The starting design was an 85-residue minibinder set against an EVE domain-containing protein from a Nitrososphaerota archaeon.

Target sequence: MRRTDRFRLGWILVHSPKCADPKVSIADELRSRARKPNPIWHWRLANPMKEGGPYSVLFAYKGKVFANAVAWVTRDVREDMKRRGFLFAFRLTAVGFPRRPVSLLELNLGRRARRHHSLIRLDEETLKKYHELGS

Starting binder sequence: MDKEEKRLLKRHLLFIFGPGTVEVIINKIDMIKPMLMALYGDKSEEEIDKEVEKLVKKYGEENLDKILEDLKKEIEKDLEEEEKQ

Folding the sequences together gives this model.
Amino acid sequence: MRRTDRFRLGWILVHSPKCADPKVSIADELRSRARKPNPIWHWRLANPMKEGGPYSVLFAYKGKVFANAVAWVTRDVREDMKRRGFLFAFRLTAVGFPRRPVSLLELNLGRRARRHHSLIRLDEETLKKYHELGS
Amino acid sequence: MDKEEKRLLKRHLLFIFGPGTVEVIINKIDMIKPMLMALYGDKSEEEIDKEVEKLVKKYGEENLDKILEDLKKEIEKDLEEEEKQ
């Protein structure tokens, strides 16, 4: 009998260039936050996600996936962040960075990148391709 | 930590650290719960939370962090060896 991981496939989090400080590397910001106790990565999307985890998530910016993580979804967000529209957060338990970013086109997700989706549902094939192509 | 628990944690971490990964940041103690959920797939989350409490009480957070850091280094070394073939 095969032991099944309780690992959940989450999402590709597509970050908007309009919300990013152009002087700050989003990858460096992710590194900085991942090193803090209880690392939190806030998210604005109102579409409900189930709280809990662990989820596999990918981080995308300017059409490229630049990192992945094991994350837990929470609605326990400070009130000031909620007022800014951050209704959810990801608690990060591990973050990894590939040798090179992997484009959404390489993952056969170019159409979704052009449609301004902020979340793309992650499937196993896409996650496997990400790991292979990021080498 | 017993051999099976370490094996499952390493497998879980290797899912994150695919062959192209060059840098990993682990929130050390927070990795214990995902590991136990993988190991004990038939237990409820409440039961897993109790097992996490038992492990923390048994080993202490500092020792668990050390175990996870050692596993992280082992994985990084394994990934470097795969690049060389």

An extended binder loop ran along a target strand, with G20, V22, E23, I25 and N27 making backbone hydrogen bonds to the target between T93 and R99. The binder's second helix lay across target P54, W72 and T93. All structures here were predicted, and all outcomes were computed from their interfaces rather than measured.

## Variant 1: D30→E

Binder D30, in the second helix, formed a salt bridge with target R91 and touched T93. Lengthening it to glutamate sent computed binding down from the starting level. The variant could not be placed reliably. Since the charge was kept, side-chain reach may matter here.

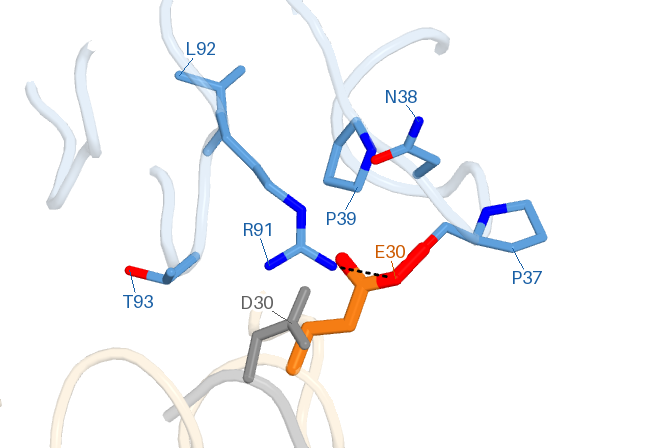
D30→E near target N38, R91 and T93, with the old side chain gray, the new one orange and target residues blue. Only one of the repeated predictions is pictured each time, with dashes for its possible hydrogen bonds; the discussion ignores those that don't recur across predictions.

## Variant 2: E23→S

In the binder's loop, E23 paired with target R31 and R35 and rested against F97. With serine there, the design ranked worse and had no dependable pose. A short, neutral side chain probably could not replace an acid reaching toward these arginines.

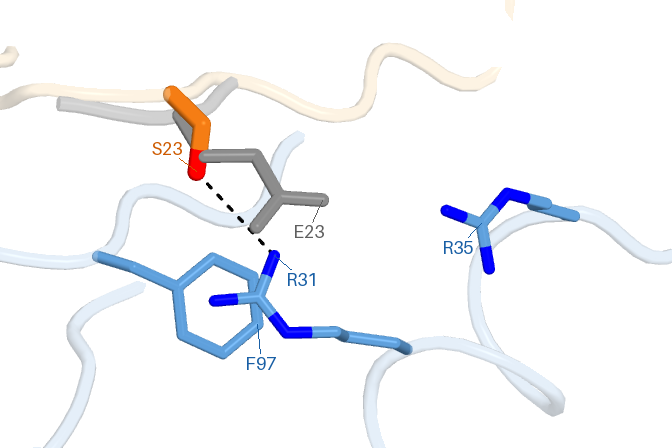
E23→S beside target R31, R35 and F97.

## Variant 3: M37→E + E83→F

M37, in the binder's second helix, touched target P54, while E83, in the fourth, made a salt bridge with target R99. Computed binding went down, and the binder's placement was uncertain. Either the lost nonpolar contact or the lost charge pair could have been responsible.

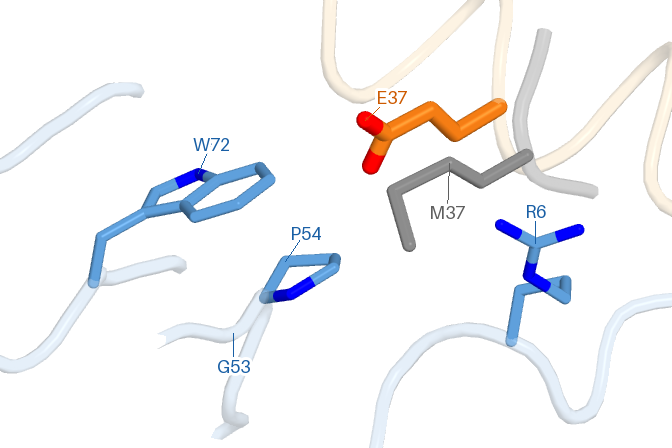
M37→E with target R6, G53, P54 and W72.

## Variant 4: E23→Q + E83→V

These substitutions neutralized the binder's acidic partners for target R31 and R35 (E23) and R99 (E83). The pair ranked worse than the start, with no trustworthy complex to inspect. Glutamine keeps roughly the size of glutamate, which hints that charge mattered at position 23, though the valine may have contributed.

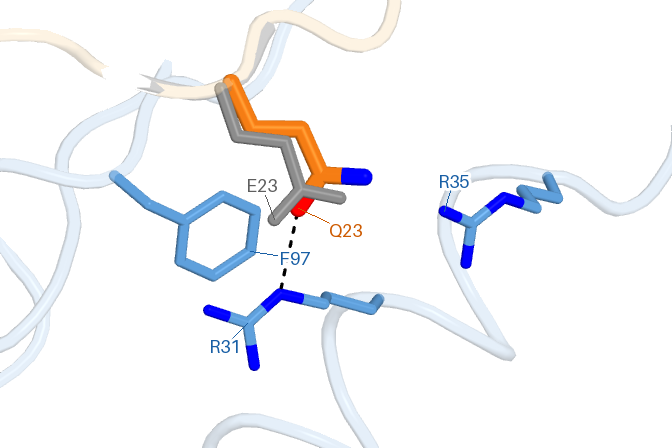
E23→Q facing target R31, R35 and F97.

## Variant 5: G41→Q

Binder G41, in a loop, only grazed target R6. Glutamine left computed binding about level and was not kept. Its side chain did lie against that arginine, but the added contact was apparently worth little.

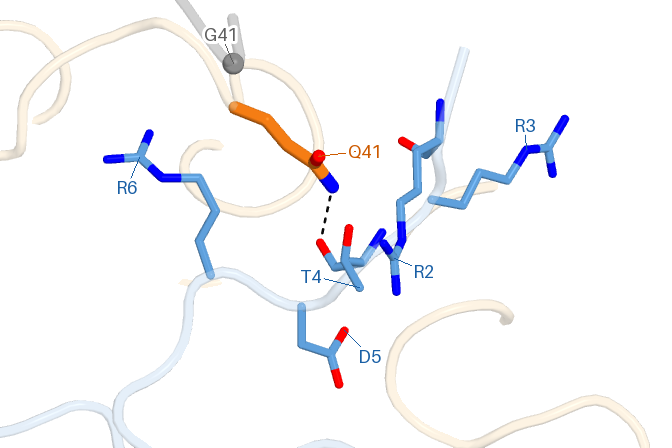
G41→Q by target R2 through R6, with the old binder overlaid on the new pose.

## Variant 6: M37→E

Binder M37, the neighbor of target P54, was now replaced on its own. The variant ranked worse, so this substitution was costly even without E83→F. No reliable pose emerged, but a carboxylate plausibly suits the proline ring less well than methionine does.

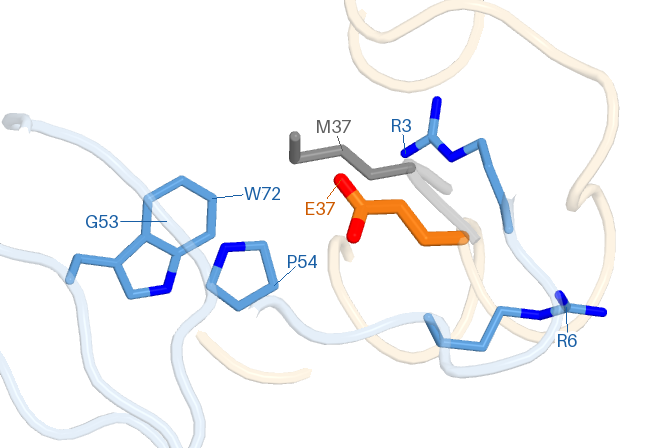
M37→E among target R3, R6, P54 and W72.

## Variant 7: K43→E

The binder's loop residue K43 hydrogen-bonded through its backbone to target R6. Reversing its charge brought computed binding down, and the start remained the running best. The new pose was unresolved, and a backbone contact does not readily explain a side-chain preference.

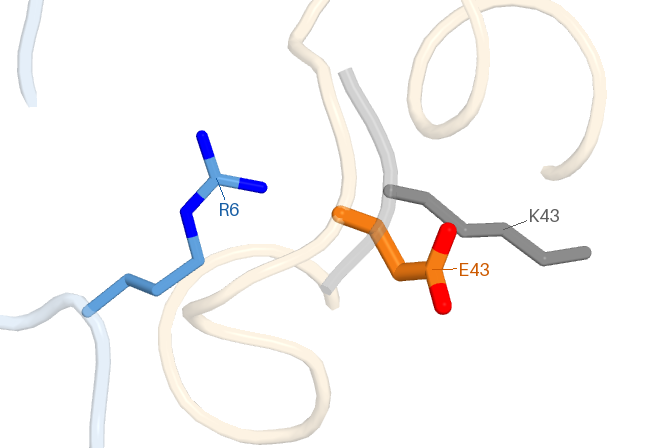
K43→E near target R6, with the variant overlaid on the earlier pose.

## Variant 8: I25→S + M37→K

Binder I25 leaned on R31, A34 and R35 of a target helix while its backbone bonded to target V95. Binder M37 still touched target P54. Computed binding went up sharply, and this became the running best.

S25 kept the backbone bond and added a hydrogen bond to the backbone of target R31, while K37 lay against target W72. The binder shifted: its first helix brought L8 onto target L9, its own L9 onto target P54, and H12 onto target S56, while its N27 let go of target P39 and T93. A smaller residue at 25 may have allowed this settling, and lysine can sit favorably on an aromatic ring in a way glutamate cannot. Neither substitution was tried alone, so the credit belongs to the pair.

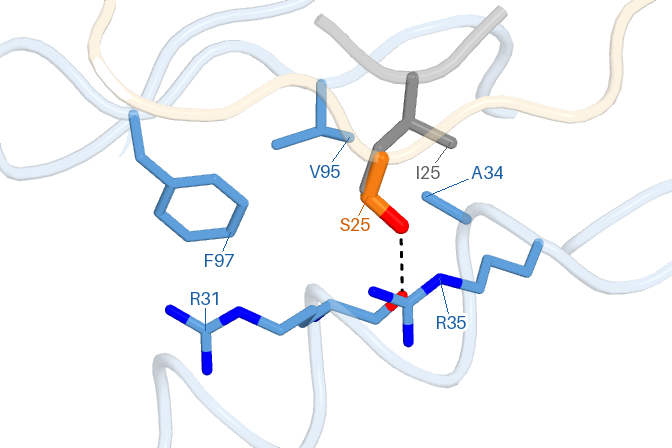
I25→S with target R31, A34, R35, V95 and F97.

## Variant 9: D30→I

In the shifted pose, binder D30 hydrogen-bonded to the backbone of target N38. Isoleucine ranked worse than the running best. It touched target T93, and the binder's loop adjusted, with S25 moving from target R31 to A34 and N27 bonding to the backbones of target P37 and T93. These contacts apparently did not make up for losing a short, charged hydrogen-bond acceptor.

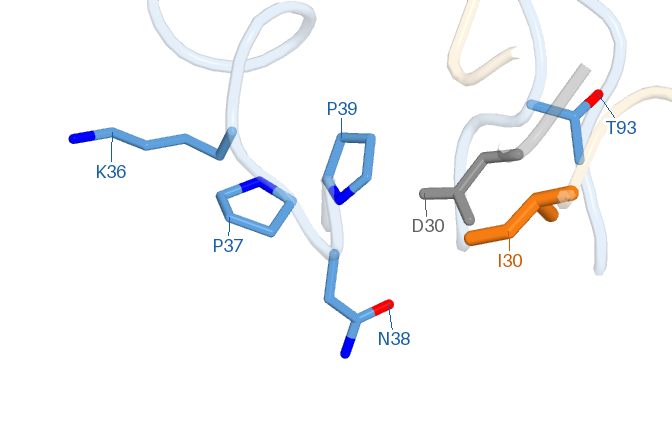
D30→I beside target P37, N38, P39 and T93.

## Variant 10: P34→I

P34, in the binder's second helix, sat against target W72 and T93. Computed binding went down with isoleucine. The same partners stayed in contact, so they do not explain the loss. Proline's compact ring or its effect on helix shape may have mattered.

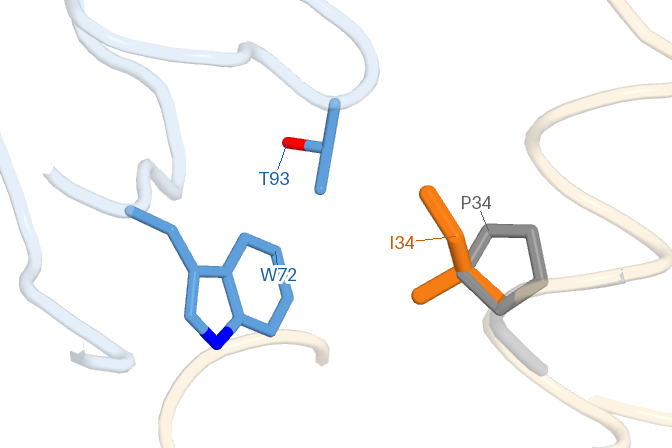
P34→I at target W72 and T93, with the old binder overlaid on the new pose.

## Variant 11: K6→R

K6, in the binder's first helix, had no lasting contact with the target. The arginine variant ranked better and became the running best, carrying I25→S + M37→K with it.

The new arginine had no steady partner either. Elsewhere, binder E5 met target L9, S25 moved from target R31 to A34, N27 regained its backbone bond with target T93, and I26 eased off target A94. Similar loop changes accompanied the loss in variant 9, so the contacts leave this gain unexplained.

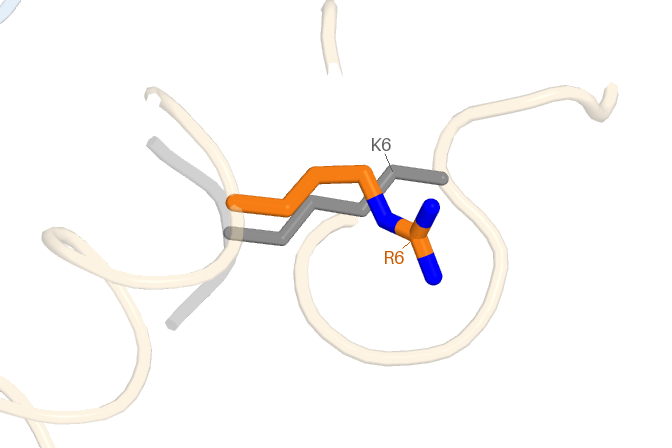
K6→R, with no target residue near enough to draw.

## Variant 12: E23→W + D30→N

In the running best, binder E23 paired with target R31 and touched F97, while binder D30 paired with target R91 and touched T93. Replacing both drove computed binding far down. W23 lay on target V95, N30 kept only its contact with target T93, and binder K37 left target W72. The loss of the salt bridges is a likely cause, though the two substitutions cannot be separated.

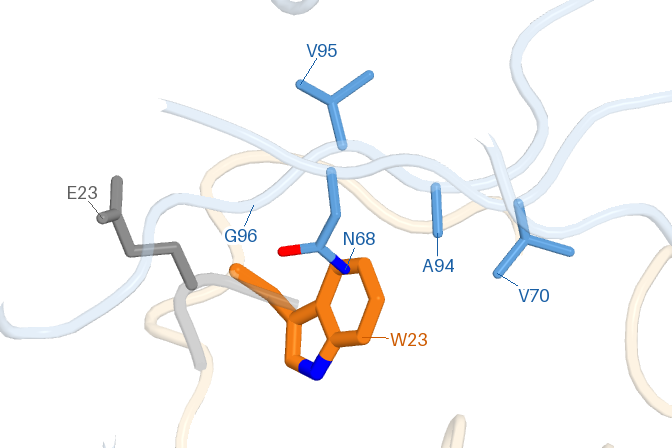
E23→W near target N68, V70 and V95, with the old binder overlaid on the new pose.

## Variant 13: L8→D + I26→Q

L8, in the binder's first helix, nestled among target L9, E124 and K128, while the loop residue I26 brushed target T93 and A94. This variant ranked far worse. The binder moved, putting D8 by target F7 and P54 and Q26 faintly against target R31 and R35. Binder H12 lost its bond to target A69. An acid was probably unwelcome between the target's L9 and E124, although Q26 may share the blame.

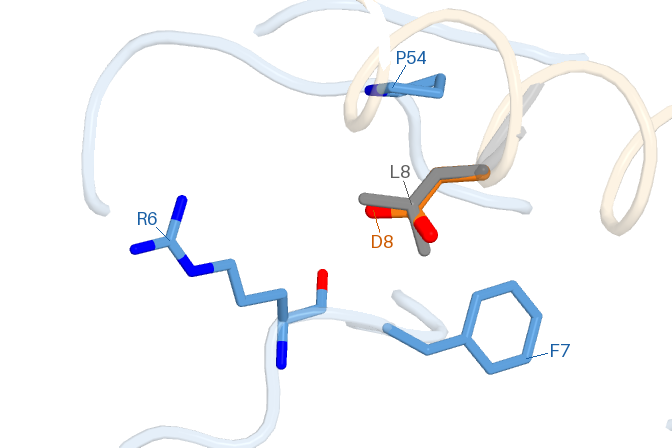
L8→D near target R6, F7 and P54, with the old binder overlaid on the new pose.

## Variant 14: L8→F + H12→N

Binder L8 occupied that same site by target L9. One helical turn along, H12 touched target S56 and hydrogen-bonded to target H131 and the A69 backbone. Computed binding went down steeply.

F8 spread over target L9, S56, L122, D123, E124 and L127. N12 bonded to target S56, N68 and A69 but did not reach H131. Binder F15 also lost target N68, and K37 lost target W72. The bulkier ring, the shorter polar residue or both may have disturbed the wider fit, despite the new local contacts.

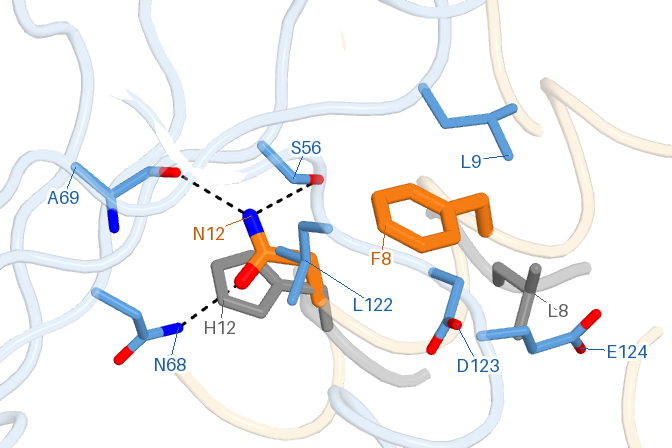
L8→F + H12→N among target L9, S56, N68, A69 and E124.

## Variant 15: P34→D

Binder P34 now rested on target P54, V70 and W72. With aspartate, the design ranked far worse. D34 gave up that patch and merely skimmed target T93. A charge is probably costly on so nonpolar a surface, and the earlier loss with isoleucine suggests that shape counts too.

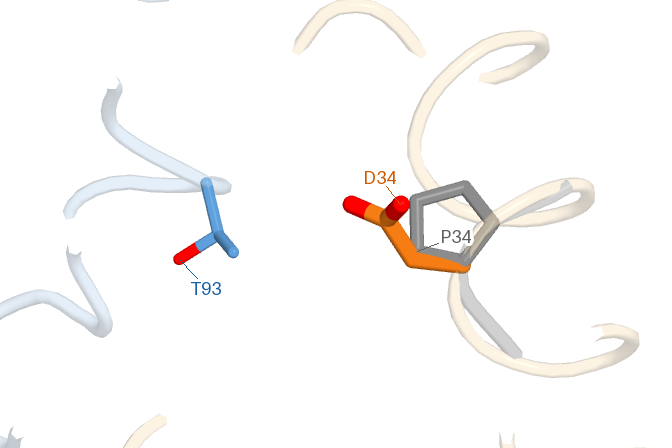
P34→D near target T93, with the old binder overlaid on the new pose.

## Variant 16: L8→F + M31→A

Binder L8 touched target L9, E124 and K128, and M31, in the second helix, covered target T93 and A94. Computed binding went down by a wide margin. F8 met target L9, S56 and E124, but A31 had no stable contact, and binder N27 lost its backbone bond with target T93. Removing methionine may have left a gap over the strand. Phenylalanine was also present in variant 14, however, and was never tested alone.

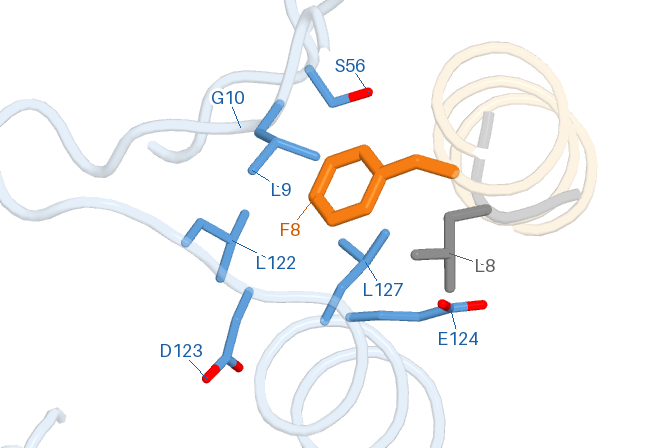
L8→F with target L9, S56, E124 and L127.

## The resulting design and its lessons

The best design overall was variant 11, carrying K6→R + I25→S + M37→K. It ranked far better than the start, and its interface was predicted with confidence.

Final binder sequence: MDKEERRLLKRHLLFIFGPGTVEVSINKIDMIKPMLKALYGDKSEEEIDKEVEKLVKKYGEENLDKILEDLKKEIEKDLEEEEKQ

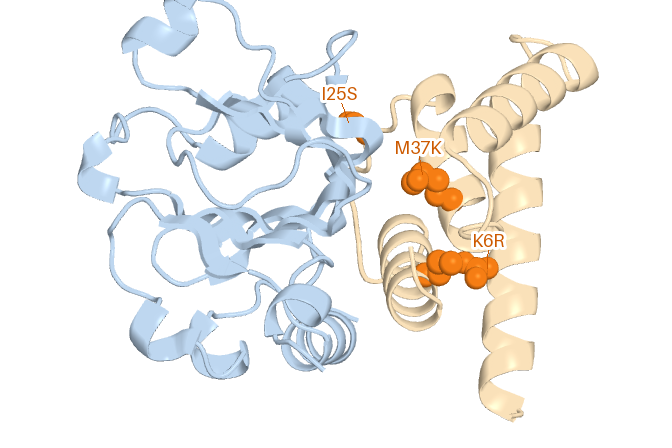
The final complex, with the target pale blue, the binder pale orange and the changed side chains as orange spheres.

The predictions favor a binder loop that pairs its backbone with target T93, V95, F97 and R99, supported by acids: glutamate at binder position 23 for target R31, and aspartate at 30 for target R91. In the second helix they favor proline at 34 on target P54, V70 and W72, and probably a long nonpolar residue at 31. Small, polar S25 and positively charged K37 were favored together. In the first helix, the preferred design had leucine at 8 against target L9, histidine at 12 between target A69 and H131, and, for unclear reasons, arginine at 6.

The predictions argue against acids at binder positions 34, 37 and 43, and against replacing E23, D30 or P34. Aspartate or phenylalanine at 8 also looked unfavorable, though only paired substitutions support this. Added contacts alone did not reliably raise computed binding.